# Varying an antibody against a bacterial lyase domain

A proline set within a helix marked the site, its ring offering a small nonpolar surface near an arginine. The target was a bacterial lyase domain protein, and the binder was an antibody Fv. Nothing was measured in a laboratory: every structure was computed, and every effect was judged from the predicted interface.

Target sequence: MIDRYSNPEISKIWELENKFEIWKEIEILACEIRMKRGEVPQEDFQEIKSKAKFNVDEILEIESKVHHDVIAFLTNMNSYIGPAGRHVHYGLTSSDIGDTALCVQMVQAMDLILKKRTR

Starting binder: VH: QVQLVQSGAEVKKPGASVKVSCKASGYTFTDYFMNWMRQAPGQGLEWMGWIQTYSGNTTYADKFQGRVTFTLDTSISTAYMELSRLRSDDTAVYYCARPTGPYGYLLSGFEIWGQGTLVTVSS VL: DVVMTQSPLSLPVTLGQPASISCRSSQSRKKKPKSWLLHWYLQKPGQSPQLLIYFVSIRASGVPDRFSGSGSGTDFTLKISRVEAEDVGVYYCMQNSVSSSTFGQGTKLEIK

Computed backbone of the complex, before any changes:
Amino acid sequence: MIDRYSNPEISKIWELENKFEIWKEIEILACEIRMKRGEVPQEDFQEIKSKAKFNVDEILEIESKVHHDVIAFLTNMNSYIGPAGRHVHYGLTSSDIGDTALCVQMVQAMDLILKKRTR
Amino acid sequence: QVQLVQSGAEVKKPGASVKVSCKASGYTFTDYFMNWMRQAPGQGLEWMGWIQTYSGNTTYADKFQGRVTFTLDTSISTAYMELSRLRSDDTAVYYCARPTGPYGYLLSGFEIWGQGTLVTVSS
Amino acid sequence: DVVMTQSPLSLPVTLGQPASISCRSSQSRKKKPKSWLLHWYLQKPGQSPQLLIYFVSIRASGVPDRFSGSGSGTDFTLKISRVEAEDVGVYYCMQNSVSSSTFGQGTKLEIK
């Protein structure tokens, strides 16, 4: 336990793990909002919620080919969700894939995540 | 309304190069990757590679690596495919195609196809 | 390297009758594509390919419900419940990954 905090490469993976966990929760919440508006079938949302996960090493491998962190993350997570993943991020189509539009969306969804994390 | 319009047919001699254009309309060009396929006469479809329209980054199928180049002009929503050192077996209809979904949905099949560009390579 | 094998390669069908096309993927030890990343296209005579089914079983926009897809693992099937004259053409399966997309060799459907 103690020794792993002295390795910078391990520390970076843990930082990415936390980032991608937040991104996953943002995308699930966006799908939930669309489901409540009748845009996503309830059965597809349940599949997204139950199957969404990610693997940091797989994301980094995809990123080495696509050179885009959000695309790599979404591609990896959708590989675990399956066909219901067609709803993930889709309702955000007016957004540029650049950092600015994504940062705004992440801040908005992060506020919703902070509310959801009450335990 | 979403469409891909390709440049016209071309006749080339062996050893030359060809550059096919693919103009997109009806959607945000930089939200989707662009794929290139070809189909030789009487043959099936063959994937040549794709280009990330936001960054210009490319992936080429192994068979075409070193002979094919994909480029963009995002100001006119246009993708280009250039194939060099043409051989007679490069005679084919060349297609551009856009995935069904944007961003991390890029493995969603190809929903929108250009009309195809016949390239004939003959001496 | 994934190889997609379709069967049959030629499919004569009587109007109004069902049709079924098989697609089988090979598997590579190096890289194993997700099985649900399987799509079907129809290329009508003289036309560009059009997407019929994506993700094994989801009909593309505007595709009639007489078309259905199924399968898992390495074996996939496209079914047409009642063949119509407009269904004539060549059917392709395709499996993709971030590094490659591989088409089957095609199945030519004809009305006999």

Numbering ran sequentially along each chain, without an antibody numbering scheme. In the starting model, the heavy chain met target V66, I71, N78, G85 and R86, while the light chain met K65 and the stretch from N78 to that proline, P83. Each mutant was built on the incumbent, the best design so far, and its substitutions were carried forward only if it took the incumbent's place.

## Around target N78 to R86

The first mutant combined Q to N at heavy-chain position 52, L to F at heavy-chain 106 and W to R at light-chain 36. The predicted effect on binding was unfavorable. Q52 had hydrogen-bonded to the target V66 backbone, and W36 had covered target N78, S79 and G82. No reliable pose emerged to show which change mattered.

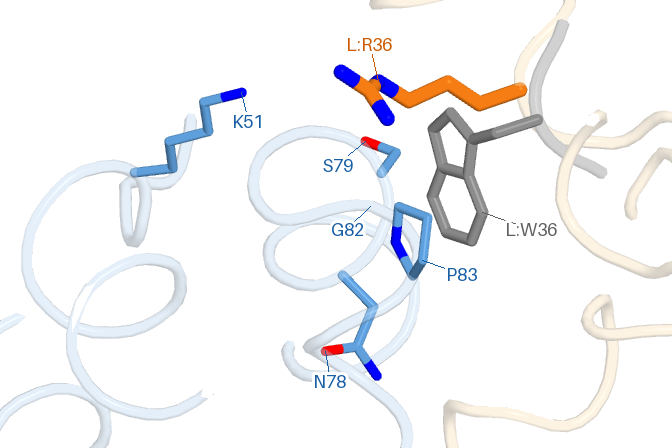
Light-chain W to R at position 36, with the old side chain gray, the new one orange and target residues, including N78 and S79, blue. Throughout, dashed lines are the polar contacts of just the one model drawn; the discussion ignores those that don't recur across predictions.

Next came Y to R at heavy-chain 103, with K to P at light-chain 34 and F to L at light-chain 55. In prediction, this set underperformed the incumbent. The original residues had rested on target I71, S79 and P83, respectively, and their replacements could not be placed with confidence.

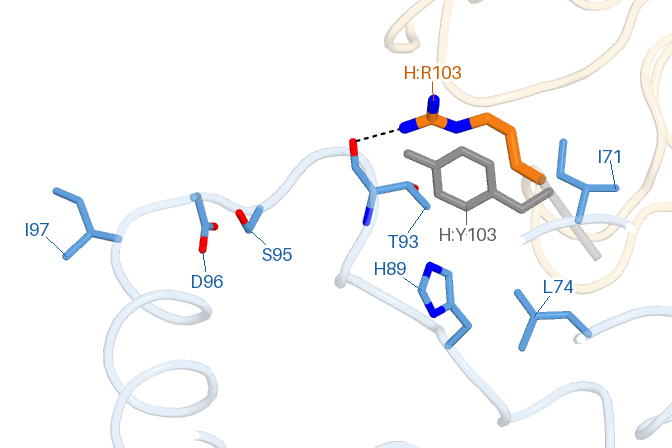
Heavy-chain Y to R at position 103, with target I71, L74 and H89.

The mutant with only Y to L at heavy-chain 105 probably bound better, according to the model, and became the incumbent. Leucine kept tyrosine's packing on target R86 but not G85. Elsewhere, heavy-chain Q52 and Y54 gained hydrogen bonds to the backbones of target K65 and V66, respectively, while heavy-chain F33 left I71. The smaller side chain may have let the heavy chain settle more comfortably.

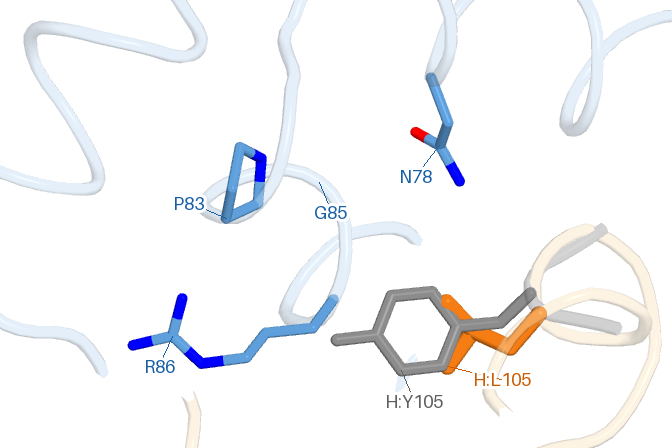
Heavy-chain Y to L at position 105, with target G85 and R86.

A light-chain mutant with W to K at position 36, I to W at 58 and V to G at 98 was predicted to engage the target about as strongly as the incumbent, which stayed. The pose shifted: where I58 had met target R86, W58 reached K51, I81, G82 and P83 and bonded to the S79 backbone. The recently gained heavy-chain hydrogen bonds disappeared, so gains and losses may have cancelled.

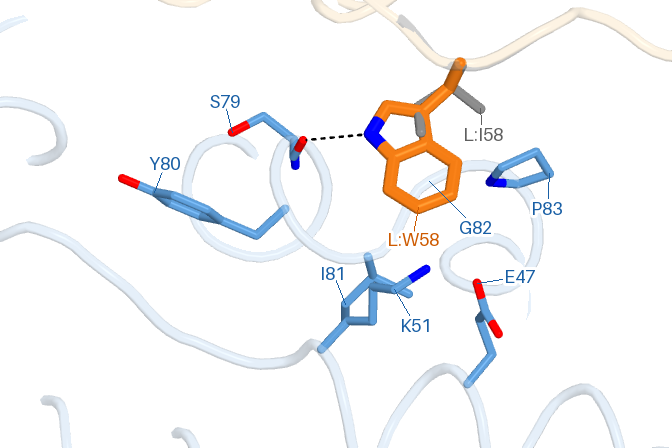
Light-chain I to W at position 58, with target K51, I81 and P83, the old binder overlaid on the new pose.

## Target K65 to I71 and the surrounding contacts

With Y to V at heavy-chain 54, P to A at light-chain 33 and I to V at light-chain 58, predicted affinity decreased. Heavy-chain V54 lost tyrosine's bond to target V66 and its packing on H68 and I71, and nearby Q52 lost its bond to target K65. Light-chain V58 still met R86, and position 33 made no steady contact either way. The losses centered on the heavy chain, although no substitution was isolated.

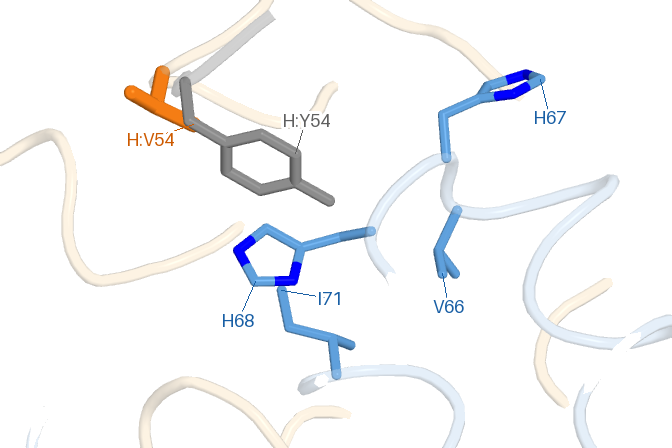
Heavy-chain Y to V at position 54, with target V66, H68 and I71.

Engineering in Y to H at heavy-chain 54, L to W at heavy-chain 105 and F to I at light-chain 55 was expected to give the target a far looser partner. The mutant had no dependable pose. Tryptophan might have crowded the space beside target R86, but the residues facing V66 and P83 had changed too.

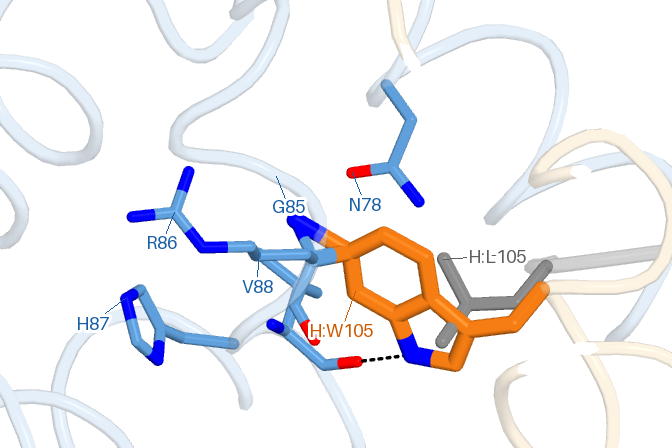
Heavy-chain L to W at position 105, with target N78, G85 and R86.

For Q to N at heavy-chain 52, P to D at heavy-chain 99 and F to L at light-chain 55, the computed effect was unfavorable for binding. Q52 had hydrogen-bonded to target K65, V66 and H67, whereas N52 only grazed V66. L55 still met target P83. Position 99 had no steady target contact, though replacing its proline could have altered the loop's shape.

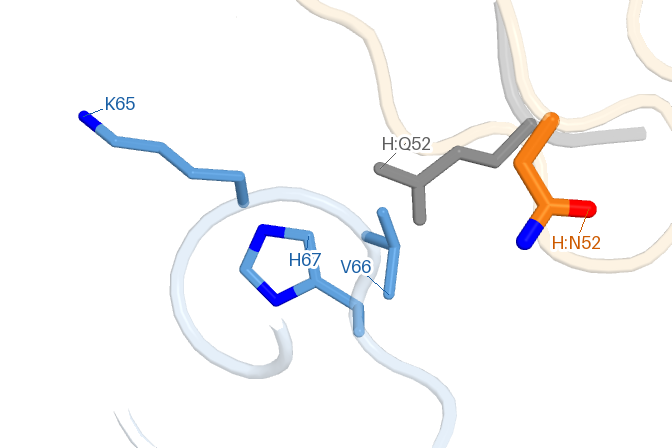
Heavy-chain Q to N at position 52, with target K65, V66 and H67.

The set of D to L at heavy-chain 31, W to A at light-chain 36 and V to W at light-chain 98 fell far below the incumbent in prediction. The old residues had touched target S94, the S79 patch and K65, respectively. With no trustworthy new pose, lost coverage at 36 and crowding at 98 remained only possibilities.

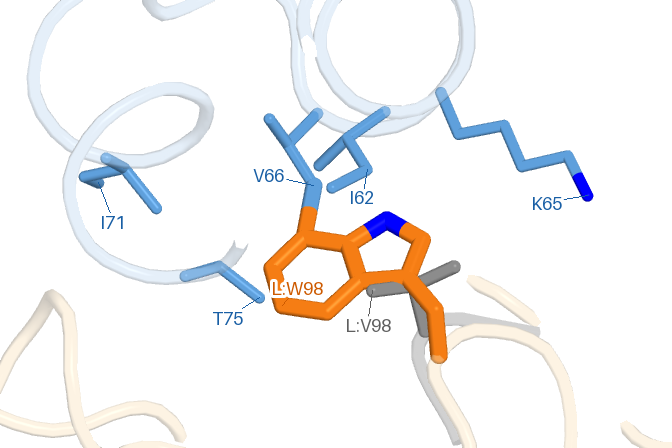
Light-chain V to W at position 98, with target I62, K65 and V66.

The mutant carrying G to L at heavy-chain 104, I to Y at light-chain 58 and V to L at light-chain 98 probably bound far worse, as modelled. G104 had lain just against target I71, L74, T75 and N78, perhaps leaving no room for leucine. The structure was too uncertain to confirm this or to excuse the other substitutions.

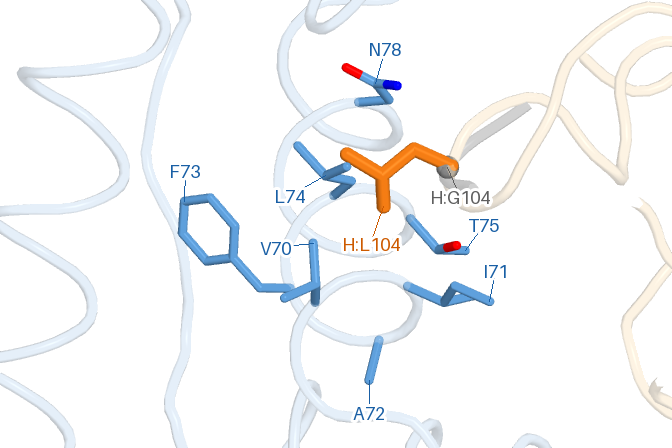
Heavy-chain G to L at position 104, overlaid on the earlier design's pose, with target I71, L74, T75 and N78.

With N to W at heavy-chain 57 alone, the modelled binder engaged the target about as strongly as the incumbent, which was retained. Tryptophan kept the packing on target H67 and added a hydrogen bond to the K65 backbone. Heavy-chain Q52 lost its own bond to that backbone, suggesting an even trade.

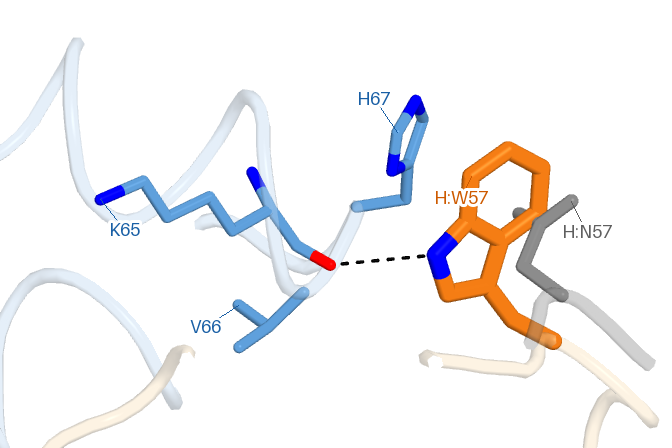
Heavy-chain N to W at position 57, with target K65, V66 and H67.

When N to W at heavy-chain 57 was joined by Q to N at 52 and Y to D at 54 on the same chain, predicted affinity increased, giving a new incumbent. N52 bonded to the target V66 backbone, W57 lay against H67, and D54 made no steady contact. Heavy-chain Y103 picked up target H68, which Y54 had covered. These contacts did not readily explain the gain. W57 had been neutral alone and N52 had appeared in losing mutants, so D54 or the combination may have been responsible.

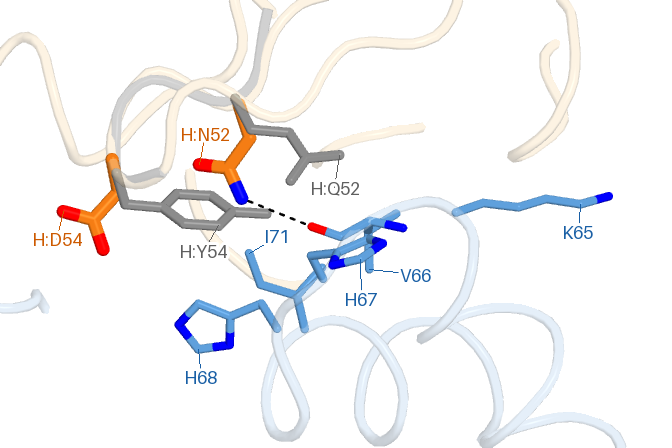
Heavy-chain Q to N at position 52 and Y to D at 54, with target V66, H67 and H68.

## Where both chains met target R86

Combining D to L at heavy-chain 31, L to E at heavy-chain 105 and F to Q at light-chain 55 had a strongly unfavorable predicted effect. E105 packed against target R86 and hydrogen-bonded to N78, but showed no salt bridge to the arginine. Q55 merely brushed target P83, where phenylalanine had covered both P83 and R86, and position 31 had no steady contact. Polar groups may have been poor replacements for nonpolar packing here.

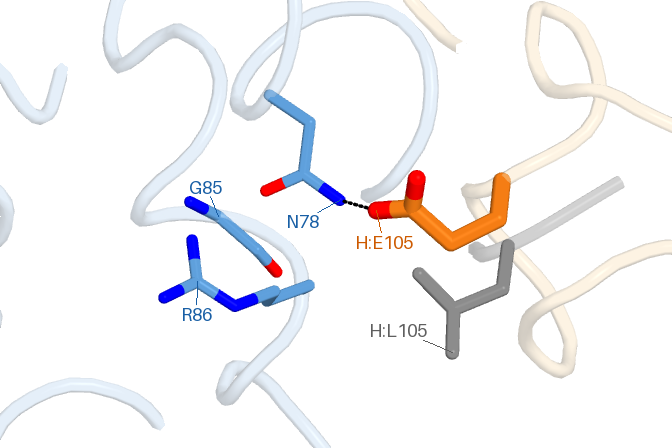
Heavy-chain L to E at position 105, with target N78, G85 and R86.

The single substitution Y to Q at light-chain 54 underperformed the incumbent in the model. Tyrosine had leaned on target R86, while glutamine found no lasting contact, and neighboring light-chain F55 lost R86 as well. Aromatic rings can pack well against arginine's flat, charged end, which plausibly explained the preference.

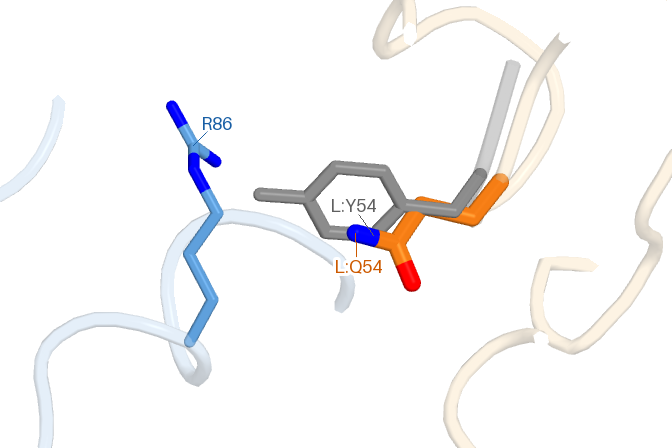
Light-chain Y to Q at position 54, with target R86.

A mutant with two heavy-chain reversions, W to N at 57 and L to Y at 105, plus V to G at light-chain 98, was predicted to bind far worse. The replaced residues had met target H67, R86 and K65, respectively, and no credible pose formed. The result agreed with the earlier preference for L105 without isolating it.

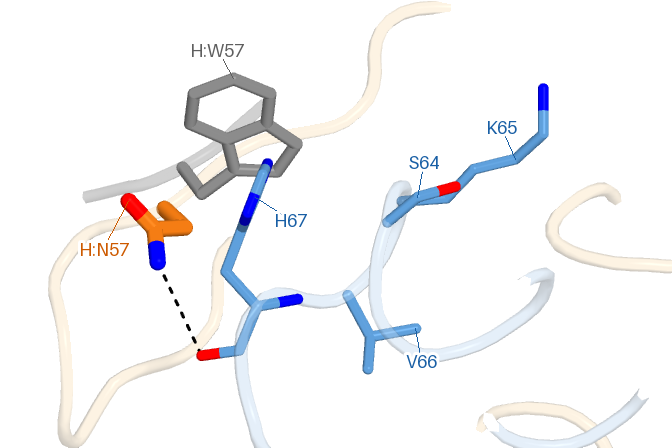
Heavy-chain W to N at position 57, with target K65, V66 and H67.

## The faces around target S79 and K65

With L to Y at heavy-chain 105, W to K at light-chain 36 and S to V at light-chain 101, the modelled binder engaged the target far less strongly. Its placement was unresolved. K36 had appeared in a neutral mutant, whereas tyrosine at 105 had trailed leucine in a direct comparison, making Y105 a plausible contributor.

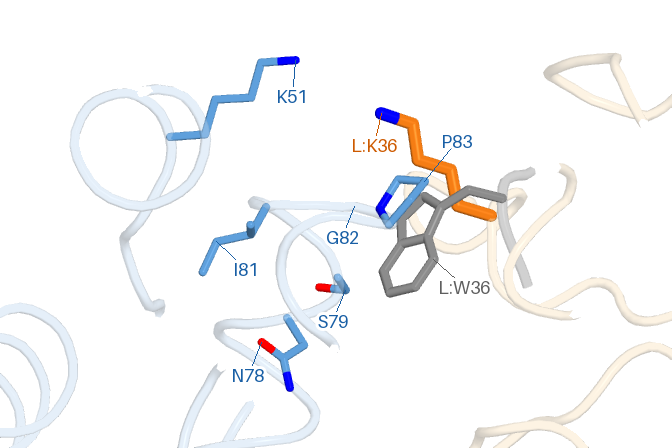
Light-chain W to K at position 36, with target N78, S79, G82 and P83.

After L to F at heavy-chain 106, K to I at light-chain 34 and V to A at light-chain 98, computed affinity decreased sharply. F106 pressed on target V66, I71 and T75, which leucine had only skimmed. I34 kept target S79, and A98 met I62 instead of K65. However, heavy-chain G104 lost a backbone bond to target N78, and light-chain Y54 left R86. Closer packing in one place may have disturbed the fit elsewhere.

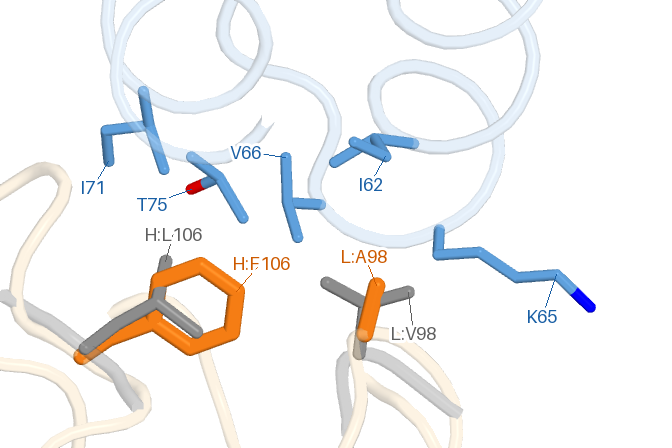
Heavy-chain L to F at position 106 and light-chain V to A at 98, with target I62, K65, I71 and T75.

Introducing Y to P at heavy-chain 103, W to Y at light-chain 36 and S to Y at light-chain 99 was expected to give the target a tighter partner, and this mutant became the incumbent. Y36 kept the packing on target S79, G82 and P83 and bonded to the N78 backbone. Y99 bonded to target E61 and lay against K65, which serine had scarcely reached. P103 gave up broad contact with target H68, I71, H89, T93 and S94, while heavy-chain P102 gained Y90. The new tyrosines, each offering a ring and a hydroxyl, may have outweighed that loss, but none of these substitutions was tested alone.

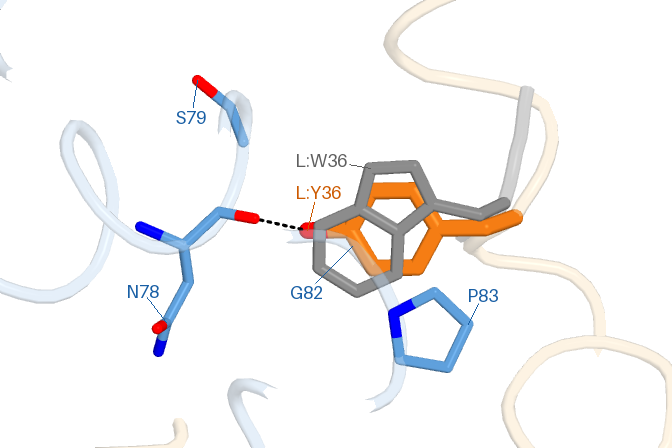
Light-chain W to Y at position 36, with target N78, S79, G82 and P83.

## The whole interface

That mutant was the best overall and ranked far above the start in prediction. It carried heavy-chain N52, D54, W57, P103 and L105, with light-chain Y36 and Y99.

Final binder: VH: QVQLVQSGAEVKKPGASVKVSCKASGYTFTDYFMNWMRQAPGQGLEWMGWINTDSGWTTYADKFQGRVTFTLDTSISTAYMELSRLRSDDTAVYYCARPTGPPGLLLSGFEIWGQGTLVTVSS VL: DVVMTQSPLSLPVTLGQPASISCRSSQSRKKKPKSYLLHWYLQKPGQSPQLLIYFVSIRASGVPDRFSGSGSGTDFTLKISRVEAEDVGVYYCMQNSVYSSTFGQGTKLEIK

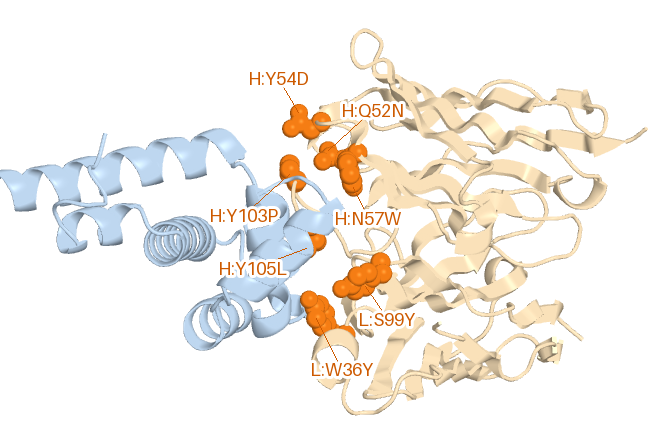
The final complex, with the target pale blue, the binder pale orange and side chains that differ from the start as orange spheres.

The predictions favored nonpolar and aromatic packing around target P83 and R86, supplied by heavy-chain L105 and light-chain Y54, F55 and I58. Single substitutions supported leucine over tyrosine at heavy-chain 105 and tyrosine over glutamine at light-chain 54.

The other preferences rested on combinations. At target V66 and H67, the models favored a backbone-bonding amide at heavy-chain 52 and tryptophan at 57, accompanied by D54. Hydrophobic heavy-chain F33, L106 and L107 covered target V66, I71 and T75. Together with heavy-chain P103, tyrosines at light-chain 36 and 99 suited the target N78 and E61 patches, while light-chain V98 fitted against I62 and K65.

The predictions argued against large rings or a negative charge at heavy-chain 105 and against removing the rings at light-chain 54 or 55. More tentatively, they disfavored extra bulk at heavy-chain 104 and 106 or light-chain 98.